User: The target is an EexN family lipoprotein from Enterobacterales.

Target sequence: MTLNTRAVVSPLLILSLLALGGCEEKKTEQWYMAHHDELIQDYADCLQTQTFSSERCIPVVNAAKRSKHEPDVAAGIKHVKMEYLQRKTQPENPTS

Starting antibody Fv: VH: QVQLQESGPGLVKPSQTLSLTCSFSGFTEKSPLIRYGWIRQPSGKGLEWLAYISWNDDKDYNPSLKSRLTISKDTSKNQVSLKITSVTAADTAVYFCARAELGRIFYWGQGTLVTVSS VL: DIQMTQSTSSLSASVGDRVTITCRASQRIDGDLAWYQQKPGKAVKLLIYYASILYSGVPSRFSGSGSGTDYTLTISSLQQEDFATYFCQQAYSDPTTFGQGTKLEIK

Here is the predicted structure of the unmutated complex.
């Protein structure tokens, strides 16, 4: 038994979600300010890939700046930054 | 190899504008997490952060001094500049250029003394 | 603004001594603290970041510890080249701020 627990969604619910699909493709700065787990996850991705200047990551950076005093965002972003810097800092030449 | 070198006027009269330039070399990484900036130290006193500028031109200023500060960069010349308007004797200090990543200053210049005196 | 206080402005010690320099933040900074070494005529050097992580190339006799508001830099066996001024910095909140410095002098 491979058991797949699937939510059965009525056709009407599926049609409603599809009608809103275009809105879900863009995660805005305001959206990230309301979704801190996603903010922290996407911040980590933007940091790892060094793409903070990209159109995808600009709203992430801006939301992180505006939310930085909220405890969960502060702790999560700090953890992400600490791990990034620790991976970069090696005995000889960590930042070149 | 990374290097930062400050250049400044040495002596500035009160009420004038203090202009500083930092030349940097040996840095290839481009990221908004890397910021160049300025920190000063009055004689026998602590360090005071003035401003940062990122590769993508995002700027941050010390709020207590913001109305008098302008930071800018010229990436074609590998330079970052700071202007401080309306200087007084309180602006007398050694001025350091700094390169920070995620708020830690990994590289400092040797500093340049600026004296504000009539 | 977060005020950083190094209560000792000057400290005398001999080569081989264990030296501890303290730094206190006016509010919790969650370990977001760096230590720097300053010598006259030379560029300031980063020693420690995130309170306890040793920067590359810094001798292992340097260590950092602390949490909340109270932080320390320790030099386990002082060497001649360690006589300098030491500053702490909080990078937790803008504006970033520094302690006043502790000058370590030859006894």
């Amino acid at each position: 038994m491979t058991l797949n627990t699937r939510a059965v969604v009525s056709p009407l619910l599926i049609l409603s979600l599809l009608a809103l699909g275009g809105c879900e493709e863009k995660k805005t700065e305001q959206w990230y300010m309301a979704h801190h787990d996603e903010l922290i996850q996407d911040y980590a991705d933007c940091l790892q890939t060094q793409t903070f200047s990209s159109e995808r990551c600009i709203p992430v950076v801006n939301a992180a700046k505006r939310s930085k005093h909220e405890p969960d965002v502060a702790a999560g972003i700090k953890h992400v930054k600490m791990e990034y810097l620790q991976r970069k800092t090696q005995p000889e030449n960590p930042t070149s | 190899q990374v290097q930062l070198q400050e250049s400044g006027p040495g002596l500035v009269k009160p009420s004038q504008t203090l202009s500083l330039t930092c030349s940097f070399s040996g840095f290839t990484e481009k990221s908004p997490l890397i910021r160049y900036g300025w920190i000063r130290q009055p004689s026998g006193k602590g360090l005071e952060w003035l401003a940062y500028i990122s590769w993508n031109d995002d700027k941050d200023y010390n709020p207590s001094l913001k109305s008098r500060l302008t930071i800018s960069k010229d990436t074609s010349k590998n330079q970052v500049s700071l202007k401080i308007t309306s200087v007084t004797a309180a602006d007398t200090a050694v001025y350091f250029c700094a390169r920070a990543e995620l708020g830690r200053i990994f590289y400092w210049g040797q500093g340049t003394l600026v004296t504000v005196s009539s | 603004d977060i005020q950083m206080t190094q209560s000792t402005s000057s400290l005398s010690a001999s080569v081989g001594d264990r030296v501890t320099i303290t730094c206190r933040a006016s509010q919790r900074i969650d370990g977001d603290l760096a230590w720097y070494q300053q010598k006259p005529g030379k560029a300031v050097k980063l020693l420690i970041y995130y309170a306890s992580i040793l920067y590359s190339g810094v001798p292992s006799r340097f260590s950092g510890s602390g949490s909340g508001t109270d932080y320390t830099l320790t030099i386990s066996s002082l060497q001649q080249e360690d006589f300098a001024t030491y500053f702490c910095q909080q990078a937790y909140s803008d504006p970033t701020t520094f302690g006043q410095g502790t000058k370590l002098e030859i006894k």

Advisor: All structures and outcomes here are computed predictions of the interface, with no measurements behind them.

User: Numbering each chain sequentially, what does VH phenylalanine 106 to isoleucine do?

Advisor: It ranks about the same, so the starting design remains the template. This CDR-H3 position loses its contact with target Leu85, while the pose shifts and VH Leu33 meets target Tyr84, perhaps compensating.

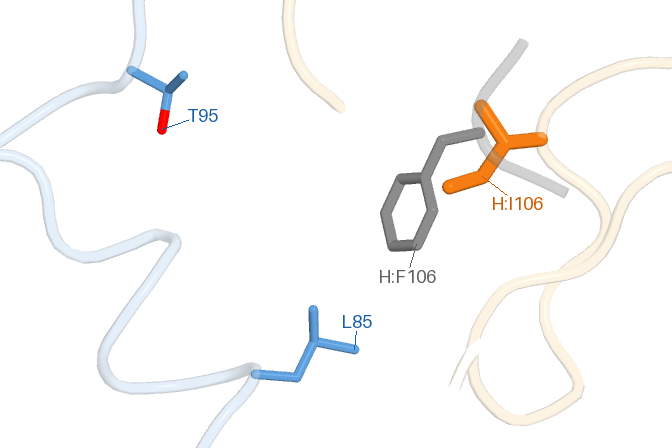
VH phenylalanine 106 to isoleucine near target Leu85 and Thr95, with the old side chain gray, the new one orange and target residues blue. The close-ups each come from a single predicted structure, whose polar contacts are dashed; a bond that most other predictions lack is treated as absent in the text.

User: And VH tyrosine 107 to phenylalanine?

Advisor: The prediction is level, and the template stays. The CDR-H3 ring goes from grazing target Thr95 to resting on Pro91, but in the shifted pose VL Tyr49 loses its hydrogen bond to target Thr89.

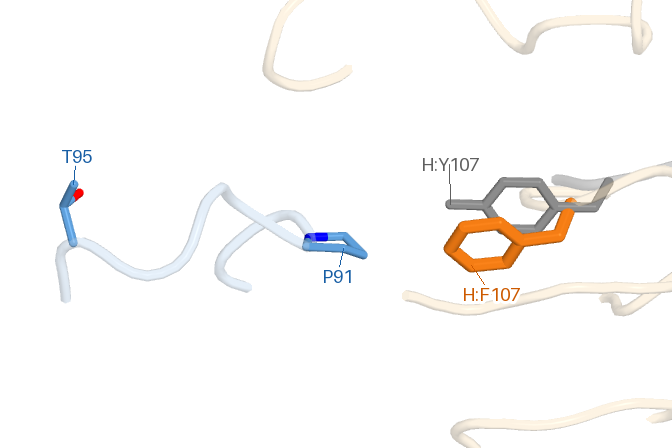
VH tyrosine 107 to phenylalanine, with target Pro91 and Thr95.

User: What about VH proline 32 to arginine together with VH arginine 104 to phenylalanine?

Advisor: The pair ranks better and becomes the template. In CDR-H1, arginine trades proline's contact with target Phe52 for a hydrogen bond to Ser53. VH position 104 only brushes target Leu85 either way, and VL Asp32 gains a salt bridge to target Lys78. Neither edit can be credited alone.

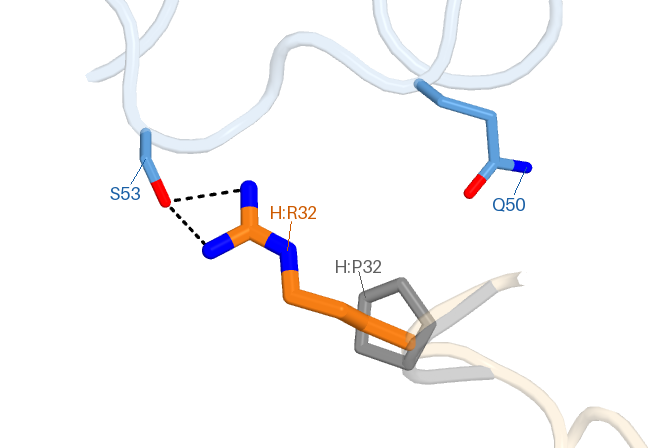
VH proline 32 to arginine near target Gln50 and Ser53, with the old binder overlaid on the new pose.

User: How does VL glycine 31 to methionine fare?

Advisor: It comes out behind in the prediction and is dropped. This CDR-L1 methionine leans on target Lys78, which glycine hardly reaches, but the pose moves. Despite new polar contacts from VL, VH loses contacts with target Ser53, Lys81 and Leu85, which may be the greater cost.

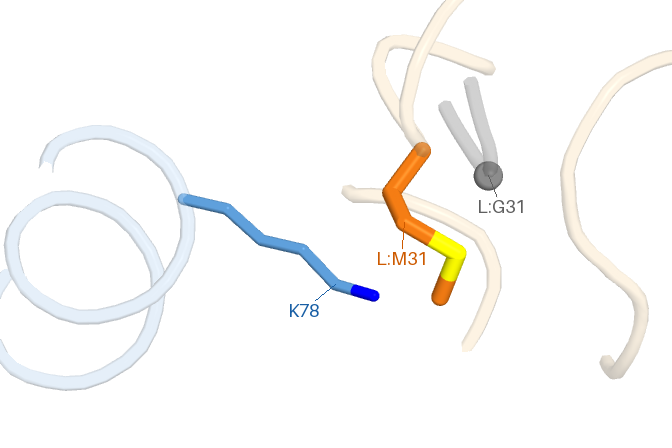
VL glycine 31 to methionine, with target Lys78.

User: And VL aspartate 30 to asparagine?

Advisor: The ranking holds steady, so aspartate stays. This position bonds to target Lys78 through its backbone, which either residue can do. VL Asp32 loses its salt bridge to that lysine without evident penalty.

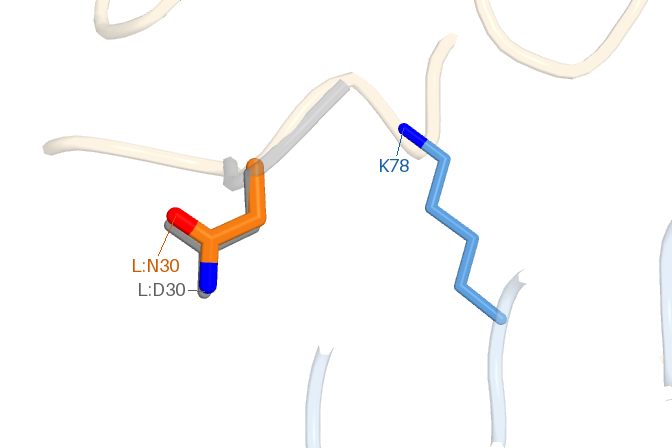
VL aspartate 30 to asparagine, with target Lys78.

User: What about VH phenylalanine 106 to leucine?

Advisor: This variant roughly ties with the template and is not kept. Leucine only skims target Leu85 and Thr89, where the ring sits snugly. As with isoleucine, the ring seems dispensable.

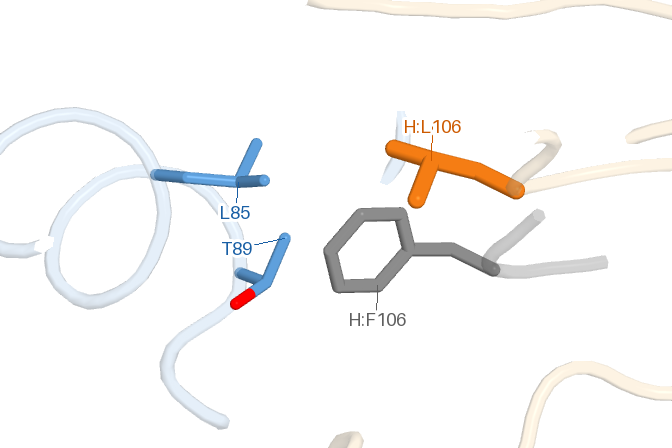
VH phenylalanine 106 to leucine, with target Leu85 and Thr89.

User: And VL glycine 31 to isoleucine?

Advisor: It is predicted to bind better and is carried forward. Isoleucine lies against both target Lys78 and Met82. Its shorter, branched side chain plausibly fits this nonpolar surface without the change in pose seen with methionine.

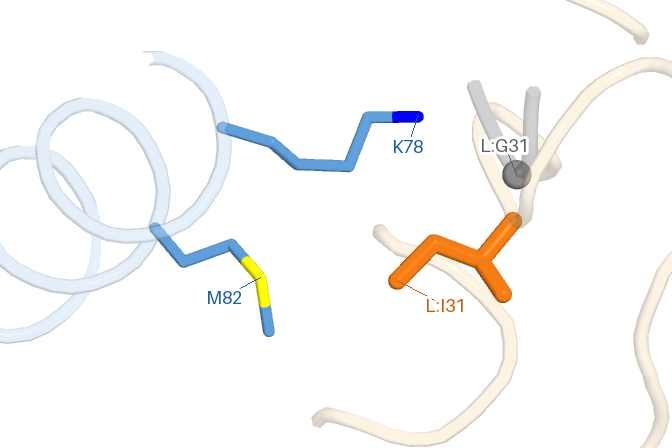
VL glycine 31 to isoleucine, with target Lys78 and Met82.

User: What does VH arginine 32 to aspartate do?

Advisor: Aspartate comes out ahead in the prediction and joins the template. It keeps the hydrogen bond to target Ser53, adds others to the backbone of Phe52 and Ser53, and nestles against Thr51 and Phe52. A short carboxylate is well suited to accepting bonds from a loop's backbone amides. Neighboring CDR-H1 residues also gain contacts with target Gln50.

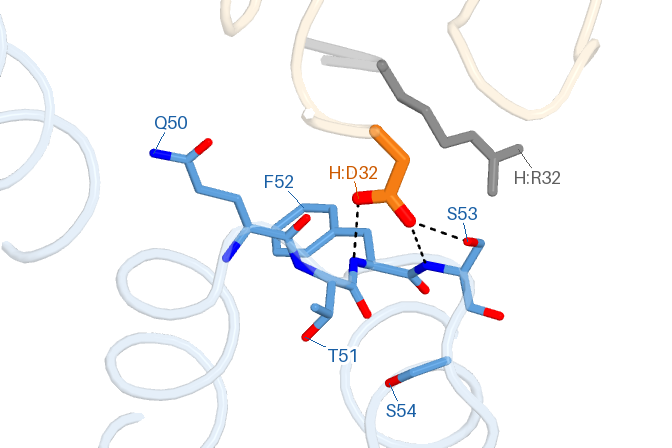
VH arginine 32 to aspartate, with the target loop from Gln50 to Ser54.

User: How about VH lysine 30 to tyrosine with VH aspartate 32 to tyrosine?

Advisor: Together they rank worse, and neither is kept. VH position 30 stays at the fringe of target Gln50. VH Tyr32 touches target Phe52 and bonds to Gln50 through its own backbone, but aspartate's bonds to Phe52 and Ser53 vanish. That loss is a likely cause, though the edits are not separated.

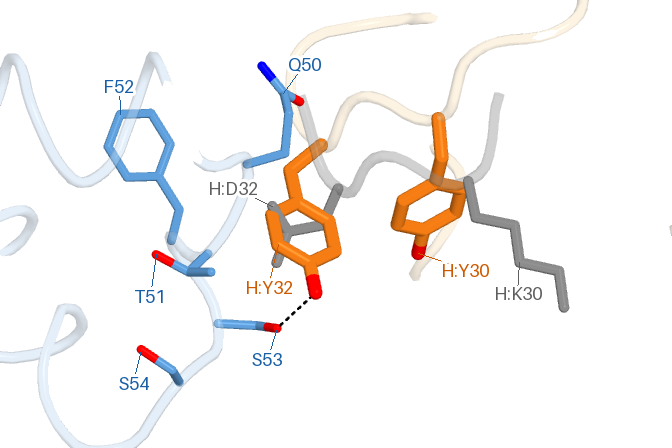
VH lysine 30 to tyrosine and aspartate 32 to tyrosine, with target Gln50 to Ser54.

User: And VL tyrosine 50 to arginine?

Advisor: Predicted binding is far worse, so tyrosine stays. Its CDR-L2 ring spans target Lys78, Lys81 and Met82, whereas arginine holds only Met82 and may be repelled by the lysines. The pose shifts, and VH Ser31 loses its hold on target Gln50.

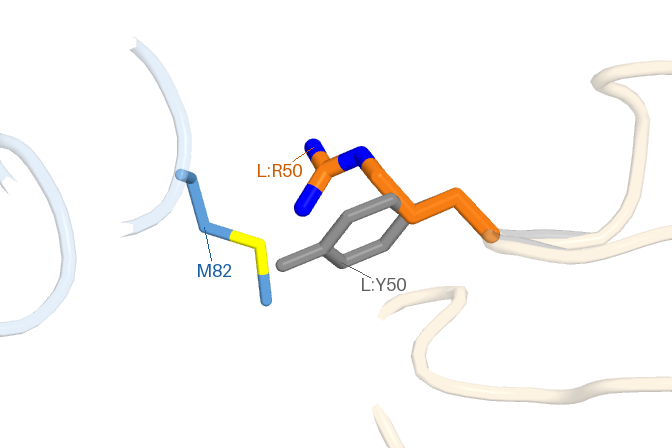
VL tyrosine 50 to arginine near target Met82, with the old binder overlaid on the new pose.

User: What about VH serine 31 to glutamine?

Advisor: It ranks about level, leaving the template unchanged. Glutamine gives up serine's hydrogen bond to target Gln50, and VH Glu29 loses its salt bridge to target Lys88. A new bond from the VH Asp32 backbone to target Gln50 may partly offset this.

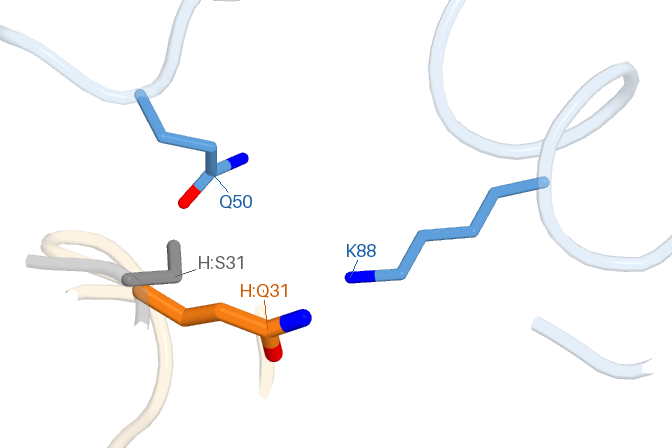
VH serine 31 to glutamine, with target Gln50 and Lys88.

User: And VH serine 31 to asparagine?

Advisor: This variant ranks better and takes over as the template. Like serine, asparagine touches target Gln50 and hydrogen bonds to it, while VH Glu29 loses its own bond there. The contacts do not explain the gain.

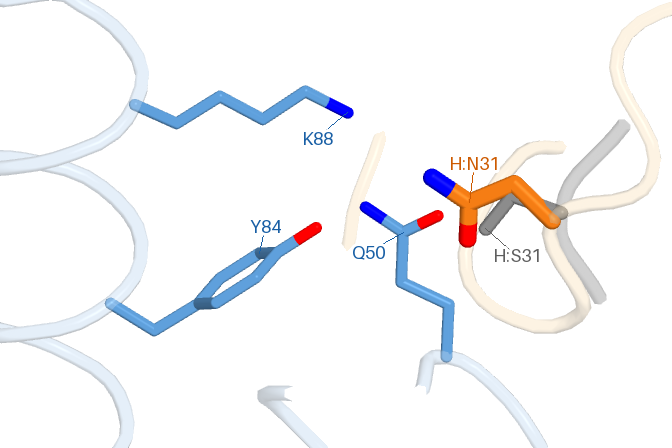
VH serine 31 to asparagine, with target Gln50, Tyr84 and Lys88.

User: What does VH aspartate 32 to arginine do in this template?

Advisor: It falls far behind in the prediction and is discarded. The network with target Gln50 through Ser53 shrinks to a bond with Ser53, and VH Leu33 loses touch with target Leu47, Gln50 and Tyr84. Arginine is long and a hydrogen bond donor, so it probably cannot sit against the loop's backbone as aspartate does.

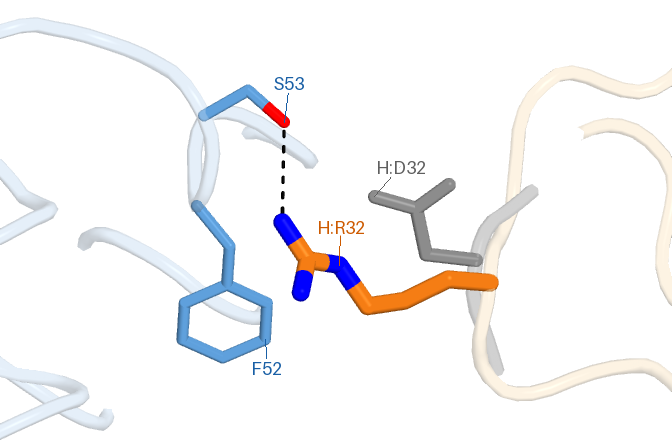
VH aspartate 32 to arginine near target Phe52 and Ser53, with the old binder overlaid on the new pose.

User: How does VL tyrosine 50 to threonine fare?

Advisor: It ranks worse, and the template stands. Threonine reaches target Met82 but neither Lys78 nor Lys81. Since a neutral replacement also suffers, the ring's broad coverage seems to matter apart from charge.

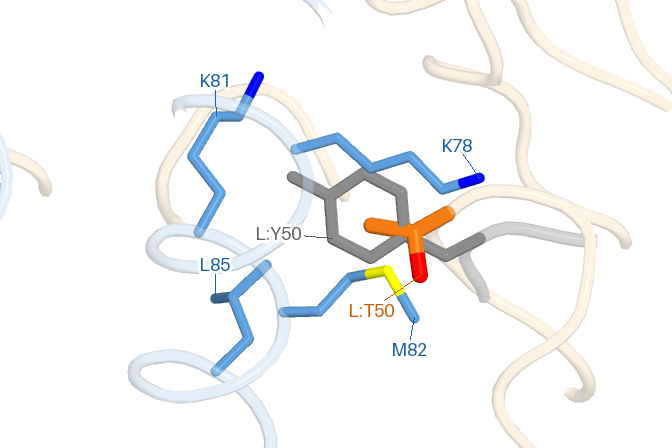
VL tyrosine 50 to threonine, with target Lys78, Lys81, Met82 and Leu85.

User: And VL isoleucine 31 to aspartate?

Advisor: The two come out about even, so isoleucine remains. Aspartate forms a salt bridge with target Lys78 but lets go of Met82, while VL Asp30 and VL Asp32 lose their bridges to that lysine. The carboxylates appear to compete for one partner.

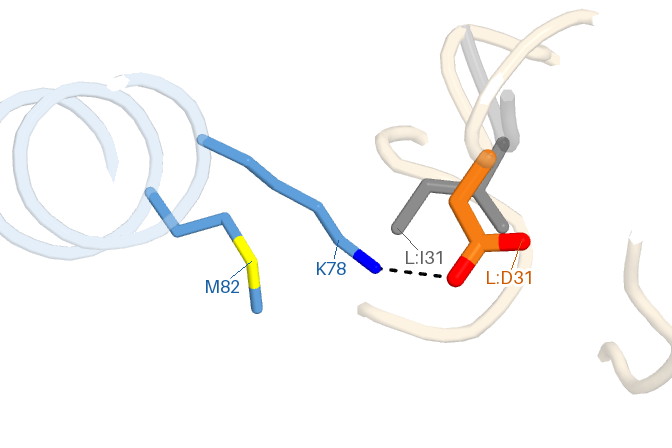
VL isoleucine 31 to aspartate, with target Lys78 and Met82.

User: What about VH arginine 99 to alanine with VH leucine 102 to phenylalanine?

Advisor: This CDR-H3 pair is predicted to bind worse and is set aside. VH position 99 has no lasting target contact either way, and phenylalanine meets target Leu47, Lys81, Tyr84 and Leu85, as leucine does. However, CDR-H1 loses contacts with target Gln50 and Lys88. Either extra bulk or altered loop support could be responsible.

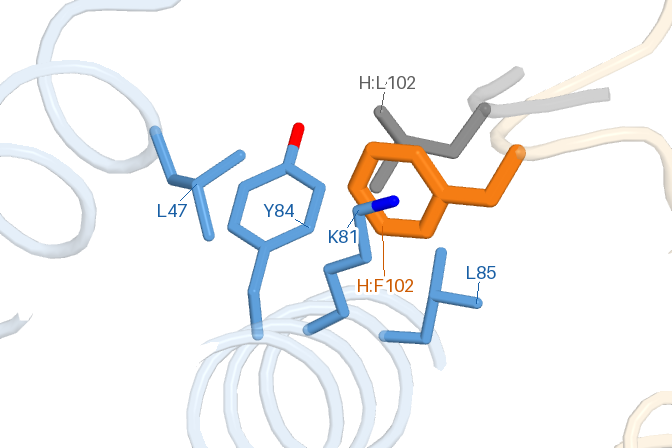
VH leucine 102 to phenylalanine, with target Leu47, Lys81, Tyr84 and Leu85.

User: And VL serine 56 to methionine?

Advisor: The ranking hardly moves, and serine is retained. Both residues only graze target Thr89, with methionine also brushing Pro91, so this CDR-L2 position looks peripheral.

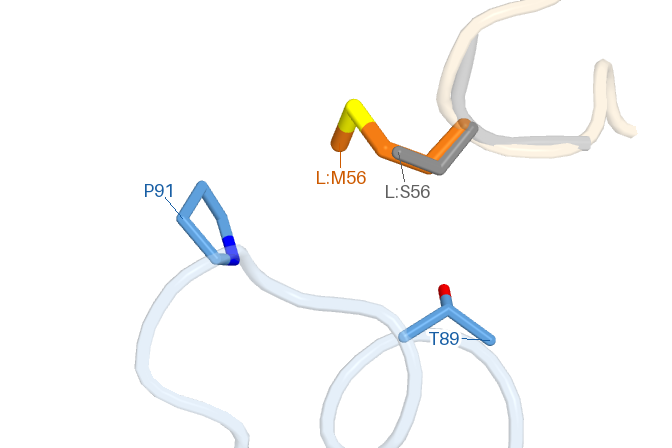
VL serine 56 to methionine, with target Thr89 and Pro91.

User: Which design ranks best overall?

Advisor: The current template, which differs from the start by VH Asn31, VH Asp32, VH Phe104 and VL Ile31. It ranks far better than the start, and its interface is predicted with confidence.

Its sequence: VH: QVQLQESGPGLVKPSQTLSLTCSFSGFTEKNDLIRYGWIRQPSGKGLEWLAYISWNDDKDYNPSLKSRLTISKDTSKNQVSLKITSVTAADTAVYFCARAELGFIFYWGQGTLVTVSS VL: DIQMTQSTSSLSASVGDRVTITCRASQRIDIDLAWYQQKPGKAVKLLIYYASILYSGVPSRFSGSGSGTDYTLTISSLQQEDFATYFCQQAYSDPTTFGQGTKLEIK

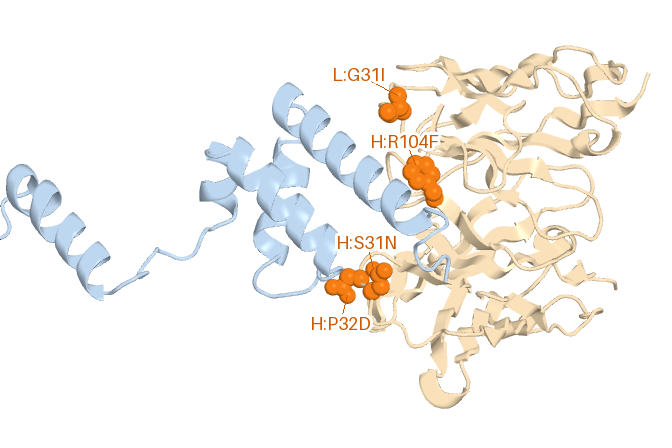
The final complex, with the target pale blue, the binder pale orange and side chains that differ from the start as orange spheres.

User: What does this target want from a binder?

Advisor: At the target loop from Gln50 to Ser53, the predictions favor short polar side chains: above all aspartate at VH 32 to bond with the backbone, and asparagine at VH 31.

Along the target helix from Lys78 to Thr89, they favor nonpolar coverage, with tyrosine's ring at VL 50 and isoleucine at VL 31, where aspartate does about as well. VH Leu33 and VH Leu102 cover the patch around target Leu47 and Tyr84. Acidic residues flank these contacts, VL Asp30 and VL Asp32 facing target Lys78, and VH Glu29 and VH Glu101 facing target Lys88, though not every bridge seems essential.

The predictions disfavor arginine in place of VH Asp32, arginine or threonine at VL 50, and methionine at VL 31. Tyrosines at VH 30 and 32 fall behind as a pair, as does VH Ala99 with VH Phe102. The edits at VH 106, VH 107, VL 30 and VL 56 make little difference.